The target is ThiS, a bacterial sulfur carrier protein: MALVRLPRSLVDLFPALPRQAEVPDVGTVAELVASLDARWPGLRDRLCDEGPALREHINVFVDGERSGLSAPLRPDSVVIVLPAVAGG

The starting binder is a nanobody: QVQLVESGGGLAKPGGSLRLSCVATGTIYAILMMGWYRQAPGKDRELVAEISLDGKTKYADSVKGRFTISRDDAKNAVYLQMSDLKSEDTAVYYCNIEFVTNIGGLIDLNDYWGQGTRVTVSS

Computed backbone of the complex, before any changes:
């Protein structure tokens, strides 16, 4: 099970969205995003544009390293979603 | 280690003003959400105000128009300007920050609370 950790700015927009969630059976960040959207509709639109690509104001970290939608996930990966910081 | 130092509480009369400050110190890569919560005796802790990294604010209905939250990212600080104070504003006020660390090149997300500062509004 991959573990996803979410910032308050995202959690505040969705009722019942937890700060952490376990996501089964995902092999990439893109699959993780799709799985999250199935459980909390609208999450994908907050994270990705129509392309799809991560939005400019969203960073994703897999096991502490900045990653894109195609990045592979291990069964025990920790994925952190953060807004882009100011000035960076 | 990260520490939060809160100040600015105390005694005020109805209609008066106070300014709360909370300064975070330690190894911090970035601060995301900052906020003030309060807890009156016998009541649950409630959000008073919060401010996001991009400056968006949210206020409890009971304080809109009277309280103003602000942040100073150069000082890792968040402030609450409280004006037109009322007896129902009496509570312990807690600073809360959501922040990112980068230890050994690894990004992690954290959430810390201050110890609280007392505000008493009485005639």
């Amino acid at each position: 099970m991959a573990l996803v950790r979410l910032p308050r700015s995202l959690v505040d927009l969705f009722p019942a969205l937890p700060r952490q969630a376990e996501v089964p059976d995902v092999g990439t960040v893109a699959e993780l995003v799709a799985s999250l959207d199935a459980r909390w509709p609208g999450l994908r639109d907050r994270l990705c544009d129509e392309g799809p690509a991560l939005r400019e104001h969203i960073n994703v970290f897999v096991d502490g390293e900045r990653s894109g939608l195609s990045a592979p996930l291990r069964p025990d990966s920790v994925v952190i979603v953060l807004p882009a910081v100011a000035g960076g | 280690q990260v520490q939060l130092v809160e100040s600015g509480g105390g005694l005020a009369k109805p209609g008066g003003s106070l300014r709360l400050s909370c300064v975070a110190t330690g190894t911090i890569y970035a601060i995301l959400m900052m906020g003030w919560y309060r807890q009156a005796p016998g009541k649950d802790r409630e959000l008073v105000a919060e401010i996001s990294l991009d400056g968006k604010t949210k206020y409890a209905d009971s304080v809109k128009g009277r309280f103003t939250i602000s942040r100073d990212d150069a000082k890792n600080a968040v402030y609450l300007q409280m004006s037109d104070l009322k007896s129902e504003d009496t509570a312990v006020y807690y600073c809360n920050i959501e922040f990112v660390t980068n230890i050994g090149g690894l990004i992690d997300l954290n959430d810390y609370w201050g110890q609280g500062t007392r505000v008493t509004v009485s005639s």

The site on the target has a charged region, where R5, R8 and R19 lie along with the acidic D12, and a hydrophobic region, formed by the strand residues F61, I80, L82 and P83 and the helical V85 and A86. The nanobody reaches both mainly through CDR3, its third binding loop. Numbering is sequential along each chain, with no antibody scheme applied.

Every structure and binding effect here is computed, and none has been measured. Each mutant is made from the template, the best design so far, and compared with it. Substitutions are always in the binder.

The first mutant has L to M at position 53 in CDR2, with E to F at position 98 and I to F at position 107 in CDR3. L53 grazes target V85. E98 packs against target P7 and R8, hydrogen-bonds to the R8 backbone and forms a salt bridge with R19. I107 rests on target F61 and makes a backbone hydrogen bond with G64. Is this bad news for binding?

Prediction: Yes, very bad news, and the template stays. No reliable pose emerges. Phenylalanine cannot replace the polar bonds of E98, a plausible cause, though the other substitutions may contribute.

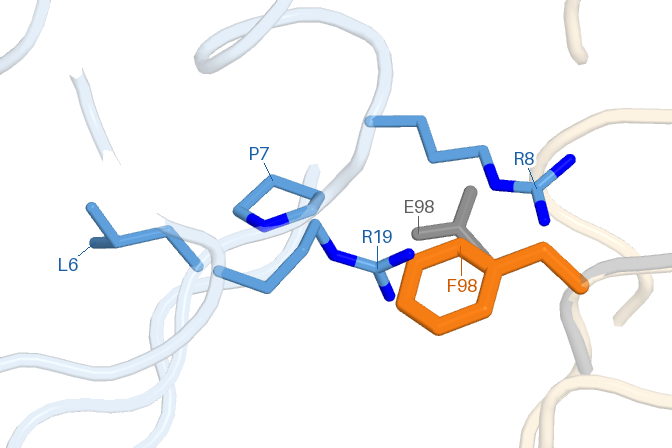
E to F at position 98 near target P7, R8 and R19, overlaid on the template's pose, with the old side chain gray, the new one orange and target residues blue. Throughout, dashed lines are the polar contacts of just the one model drawn; some don't hold up in repeat predictions, and the text doesn't count them.

Take A to Y at position 30 in CDR1 and D to W at position 108 in CDR3. A30 touches target V85, and D108 pairs with target R5. Does the binder attach better than before?

Prediction: No, about as before, so the template is kept. Y30 still touches V85, while W108 trades the salt bridge for packing on target D63, G64, V78 and I80. The new packing may offset the lost charge pair.

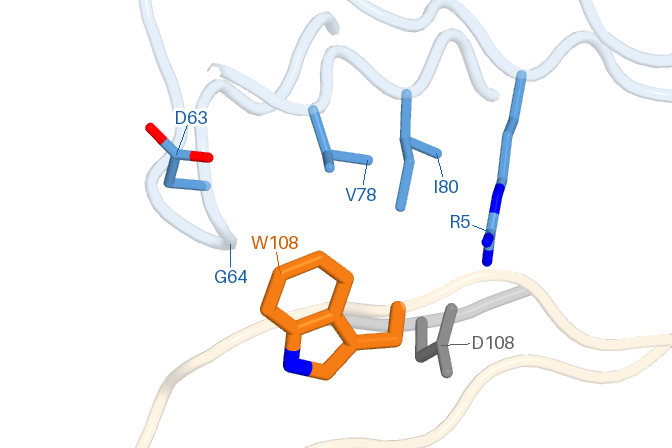
D to W at position 108, with target R5, D63, G64, V78 and I80.

Would you expect help from L to P at position 32, G to S at position 105 and D to N at position 111? L32, in CDR1, lies against target P83. In CDR3, G105 brushes target G64, and D111 forms salt bridges with target R8 and R19.

Prediction: No, they should greatly hinder engagement, and the model finds no dependable pose. Asparagine lacks the charge that suits the arginines, and proline may distort CDR1.

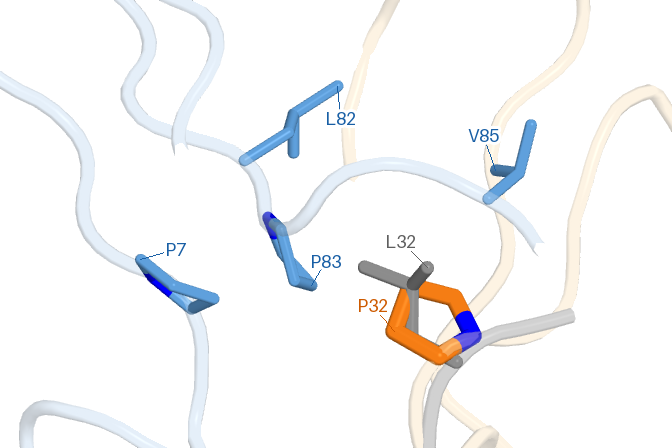
L to P at position 32 on the template's pose, near target P7, L82, P83 and V85.

Consider E to L at position 98, L to F at position 109 and D to E at position 111. Both acids pair with target R19, while L109 packs on target I80 and L82 and hydrogen-bonds through its backbone to R5. Do these spell trouble for binding?

Prediction: Yes, serious trouble, with no trustworthy placement of the binder. Position 111 keeps its charge, but 98 loses it, and a rigid ring may fit poorly at 109.

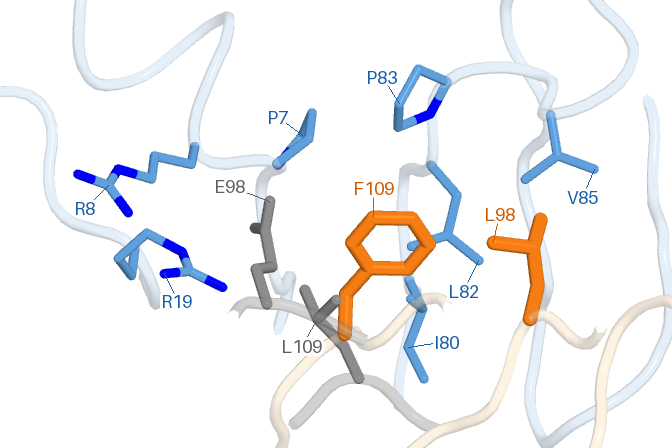
L to F at position 109 and E to L at position 98, with target R8, R19, I80 and L82.

Is attachment better after M to R at position 33, L to R at position 109 and D to N at position 111? M33, in CDR1, touches target R8 and S9, L109 covers target I80 and L82, and D111 pairs with target R8 and R19.

Prediction: No, it is far poorer, and the pose is uncertain. Adding positive charges and removing a negative one probably sets the binder against the target's arginines.

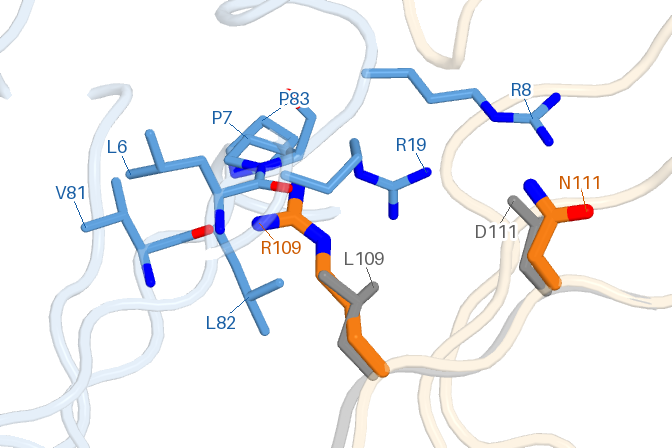
L to R at position 109 and D to N at position 111 on the template's pose, with target R8, R19 and L82.

Should E to Q at position 98 and I to Y at position 107 help the binder engage? E98 bonds to target R8 and R19, and I107 sits against target F61.

Prediction: No, engagement should suffer badly, and no convincing complex forms. Glutamine keeps the shape of glutamate without its charge, which suggests that the charge matters, but tyrosine could also be too bulky beside F61.

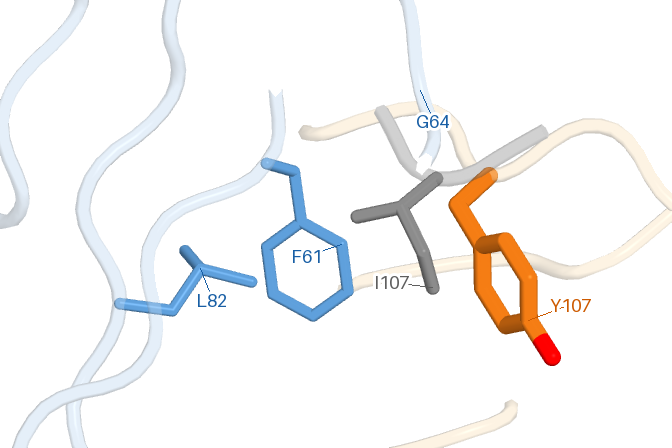
I to Y at position 107 on the template's pose, with target F61, G64 and L82.

Another mutant has D to E at position 54 in CDR2, with V to T at position 100 and N to L at position 102 in CDR3. V100 packs on target L82, and the other two make no lasting contact. Is this bad news for binding?

Prediction: No, it is good news, and this mutant becomes the template. T100 still packs on L82, while E54 and L102 stay clear of the target. Binder A30 leaves target V85 and now lies on A86. Threonine keeps the branched shape of valine and adds a hydroxyl, but the contacts do not explain the gain.

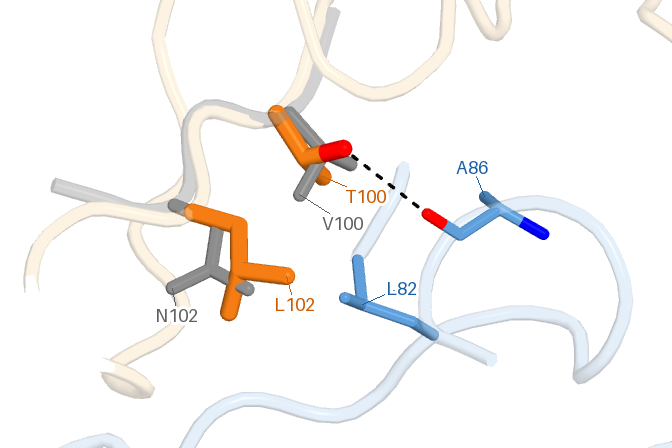
V to T at position 100 and N to L at position 102, with target L82 and A86.

Now try L to V at position 53, T to L at position 100 and L to R at position 109. L53 rests on target V85, T100 on target L82, and L109 on target I80 and L82. Does the binder hold on better?

Prediction: No, much less well, without a reliable pose. A charged arginine on the hydrophobic strand is a likely culprit, though the longer side chain at 100 may also crowd it.

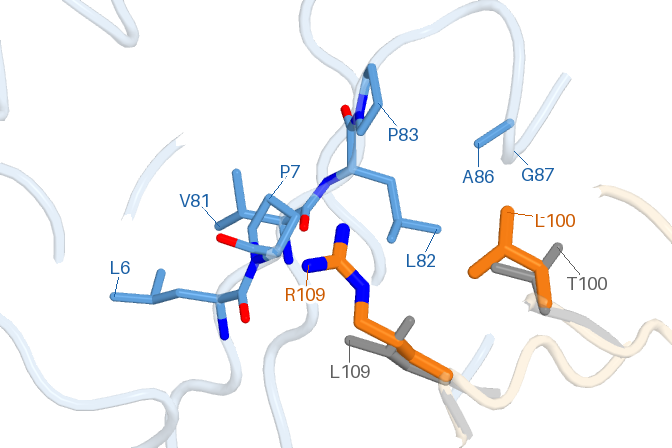
L to R at position 109 and T to L at position 100 on the template's pose, with target L82, P83 and A86.

Would you expect A to F at position 30 and L to F at position 53 to aid engagement? A30 touches target A86, and L53 touches target V85.

Prediction: Yes, they should help, and both are carried into a new template. F30 covers target V85 and A86, F53 covers P83 and V85, and binder I107 gains contact with target G87. The rings probably bury more of this hydrophobic patch, though their separate shares are unknown.

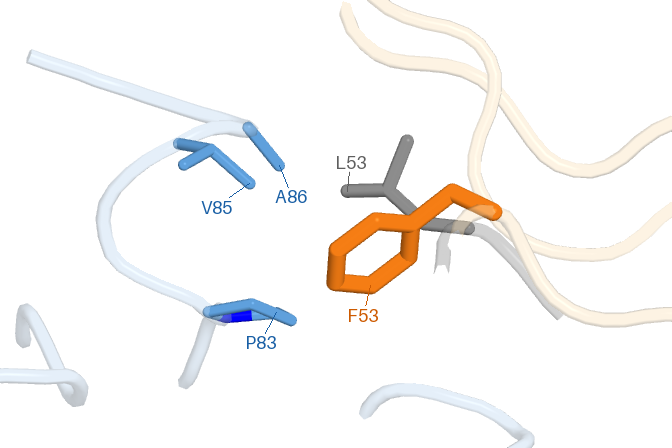
L to F at position 53, with target P83, V85 and A86.

Within CDR3, take T to F at position 100, G to Y at position 105 and L to T at position 106. In this template, T100 packs on target L82 and hydrogen-bonds to the A86 backbone. G105 skims target G64, and L106 lies on G64 and E65. Does binding suffer?

Prediction: Yes, severely, and the model cannot settle on a pose. Phenylalanine lacks the hydroxyl of T100, and the added bulk may disturb the loop.

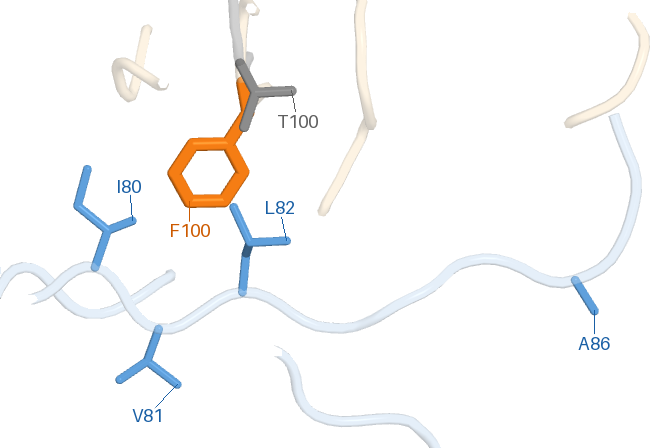
T to F at position 100, with target I80, V81, L82 and A86.

Does the binder attach better with F to Q at position 53, T to S at position 100 and I to D at position 107? F53 covers target P83 and V85, T100 meets target L82 and A86, and I107 touches target F61 and G87.

Prediction: No, it attaches far less well, with no credible pose. Each substitution removes nonpolar surface, and aspartate seems especially ill suited to the ring of F61.

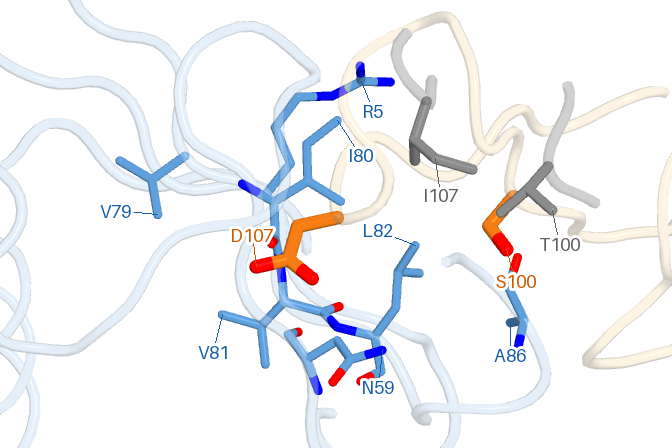
I to D at position 107 and T to S at position 100 on the template's pose, with target I80, L82 and A86.

Might Y to S at position 29, T to G at position 100 and D to G at position 108 help engagement? Y29, in CDR1, leans on target A86, T100 meets target L82 and A86, and D108 pairs with target R5.

Prediction: No, they should hinder it greatly. S29 and G100 lose steady contact, and G108 only grazes target I80. Binder F30 shifts from target A86 to L82, while binder L32 loses A86 and I107 loses G87. Trimming these side chains appears to loosen the grip around A86, and the glycines may make CDR3 floppier.

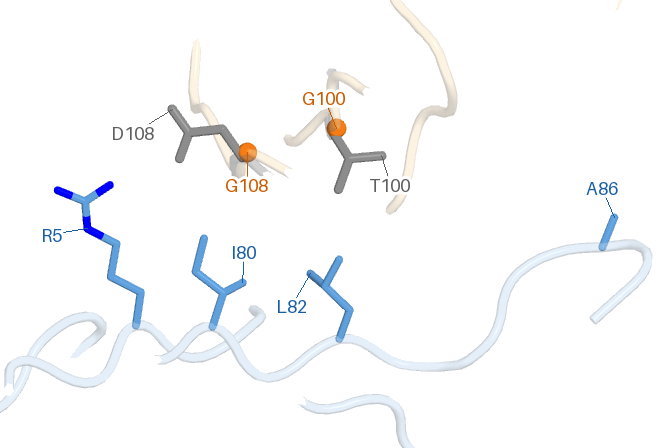
T to G at position 100 and D to G at position 108, with target R5, I80, L82 and A86.

Are E to D at position 98 and I to S at position 107 bad news for binding? E98 reaches the backbone of target R8 and the charge of R19, while I107 packs on target F61 and G87.

Prediction: Yes, very bad news, and no dependable pose remains. Aspartate keeps the charge but may be too short to make both bonds, and serine offers F61 little to pack against.

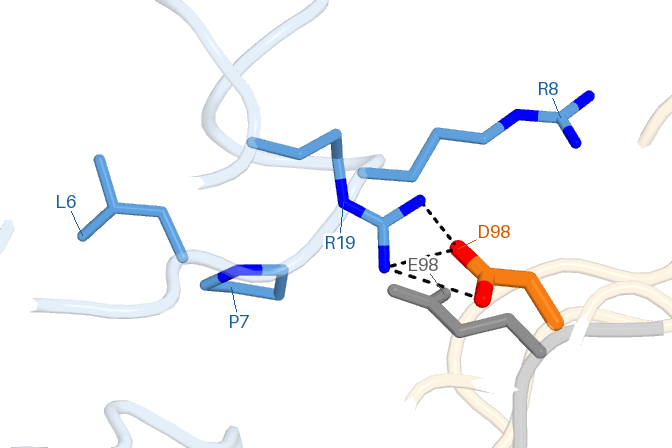
E to D at position 98, with target L6, P7, R8 and R19.

Suppose the mutant has L to P at position 32, E to V at position 98 and L to A at position 109. L32 touches target P83 and A86, E98 bonds to target R8 and R19, and L109 covers target I80 and L82. Is attachment improved?

Prediction: No, it is much weaker, and the binder's placement is uncertain. The charged and hydrophobic regions probably lose support together.

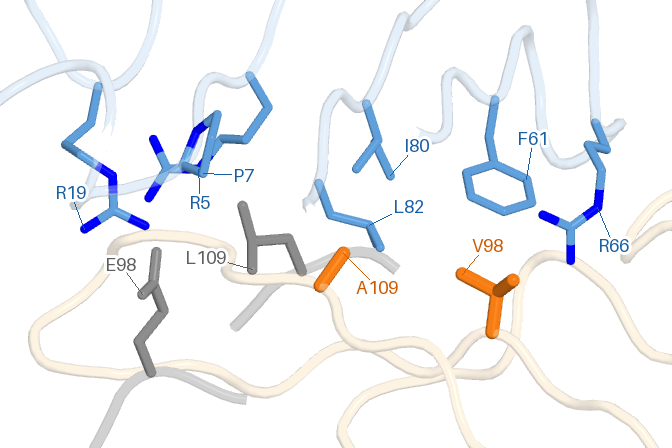
L to A at position 109 and E to V at position 98, with target P7, R19, I80 and L82.

Would you expect Y to I at position 29, F to Y at position 53 and E to A at position 98 to help? Y29 lies on target A86, F53 on target P83 and V85, and E98 against target P7, R8 and R19.

Prediction: No, engagement should fall sharply, with no convincing pose. Losing the glutamate's bonds could be enough, so this says little about tyrosine at 53.

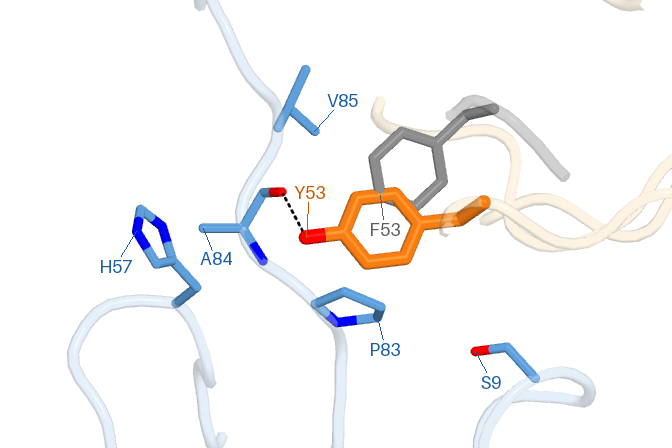
F to Y at position 53, with target P83, A84 and V85.

Take E to D at position 50 and K to S at position 56 in CDR2, with F to Y at position 99 in CDR3. E50 sits near the like-charged target D12, and the other two have no steady contact. Is this bad news for binding?

Prediction: No, it is good news, and all three pass into the new template. D50 remains near D12, and S56 and Y99 stay off the target, but binder K58 now forms a salt bridge with D12. The shorter acid may make room for that pairing, although no substitution is tested alone.

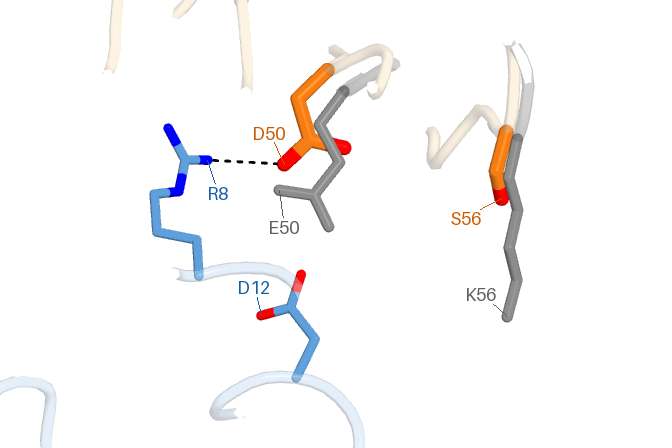
E to D at position 50 and K to S at position 56, with target R8 and D12.

Does the binder attach better after F to A at position 30, F to N at position 53 and T to V at position 100? The two rings span target P83, V85 and A86, and T100 packs on target L82 and A86 and bonds to the A86 backbone.

Prediction: No, it attaches less well, so the template stands. A30 touches only V85, N53 just brushes target A84 and V85, and V100 keeps L82 without the hydrogen bond. Binder Y29 and L32 also lose A86, and I107 loses target G87. The rings and hydroxyl seem, as a group, to hold this end of the target in place.

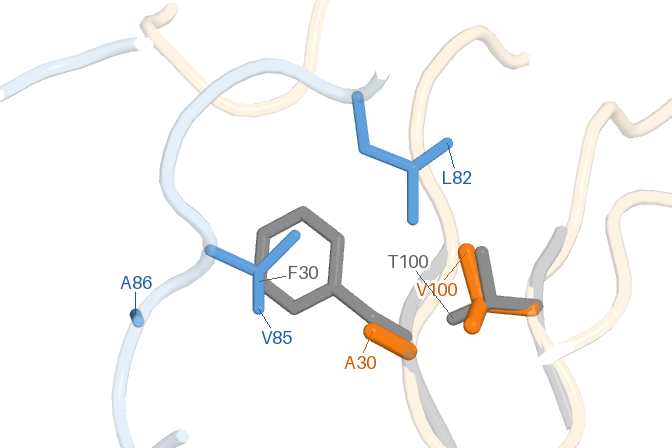
T to V at position 100 and F to A at position 30, with target L82, V85 and A86.

Should F to H at position 53, D to E at position 108 and L to E at position 109 assist engagement? F53 covers target P83 and V85, D108 pairs with target R5, and L109 packs on target I80 and L82.

Prediction: No, they should hinder it badly, and no reliable pose is found. Despite the arginines nearby, an acid at 109 would face nonpolar side chains, where burying a charge is probably costly.

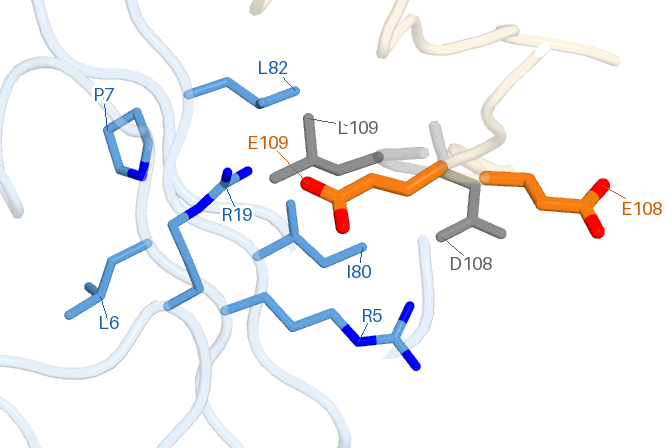
L to E at position 109 and D to E at position 108, with target R5, R19, I80 and L82.

Do E to S at position 98 and L to I at position 106 harm binding? E98 bonds to target R8 and R19, and L106 rests on target G64.

Prediction: Yes, greatly, leaving no trustworthy pose. The exchange at 106 is chemically mild, so suspicion falls on serine, which has neither the reach nor the charge of glutamate.

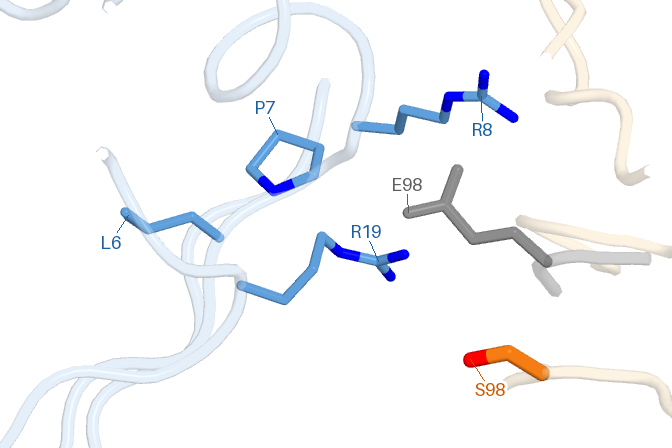
E to S at position 98, with target L6, P7, R8 and R19.

The best design is the template that carries F30, D50, F53, E54, S56, Y99, T100 and L102. It is predicted to bind far better than the starting nanobody, with a confidently modelled interface.

Its sequence is: QVQLVESGGGLAKPGGSLRLSCVATGTIYFILMMGWYRQAPGKDRELVADISFEGSTKYADSVKGRFTISRDDAKNAVYLQMSDLKSEDTAVYYCNIEYTTLIGGLIDLNDYWGQGTRVTVSS

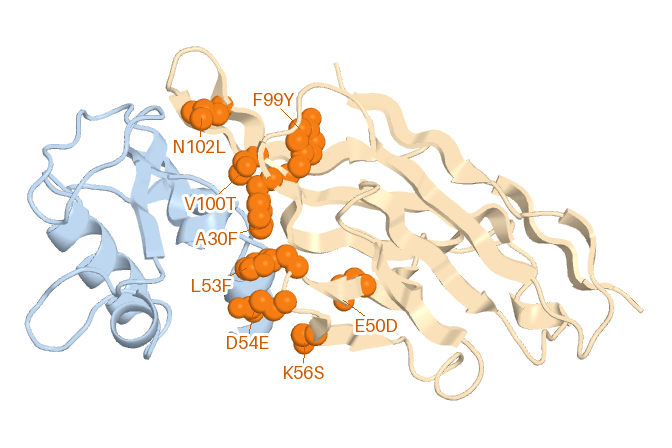
The final complex, with the target pale blue, the binder pale orange and side chains that differ from the start shown as orange spheres.

Against the target's arginines, the predictions favor acids and hydrogen-bonding partners. Binder E98 links target R8 and R19, D111 also pairs with R19, and N96 and framework Y37 hydrogen-bond to R8. Every mutant that replaces E98 fares far worse, even with aspartate, although each has other substitutions too. Binder D108 pairs with target R5 but looks more negotiable, since a mutant with tryptophan there holds level. Opposite target D12, the favored design has the shorter acid D50 and a salt bridge from K58.

On the hydrophobic region, the predictions favor isoleucine at binder position 107 against target F61 and leucine at 109 against target I80 and L82, each also held by a backbone hydrogen bond. Small, branched threonine at 100 suits target L82 and the A86 backbone. Phenylalanines at 30 and 53, supported by binder Y29 and L32, cover the target from P83 to G87. With the caution that these substitutions are only tested in combination, the predictions argue against removing the acids at 98 and 111, adding positive charge near the arginines, placing proline at 32, and putting charged, aromatic or very small side chains at 107 and 109.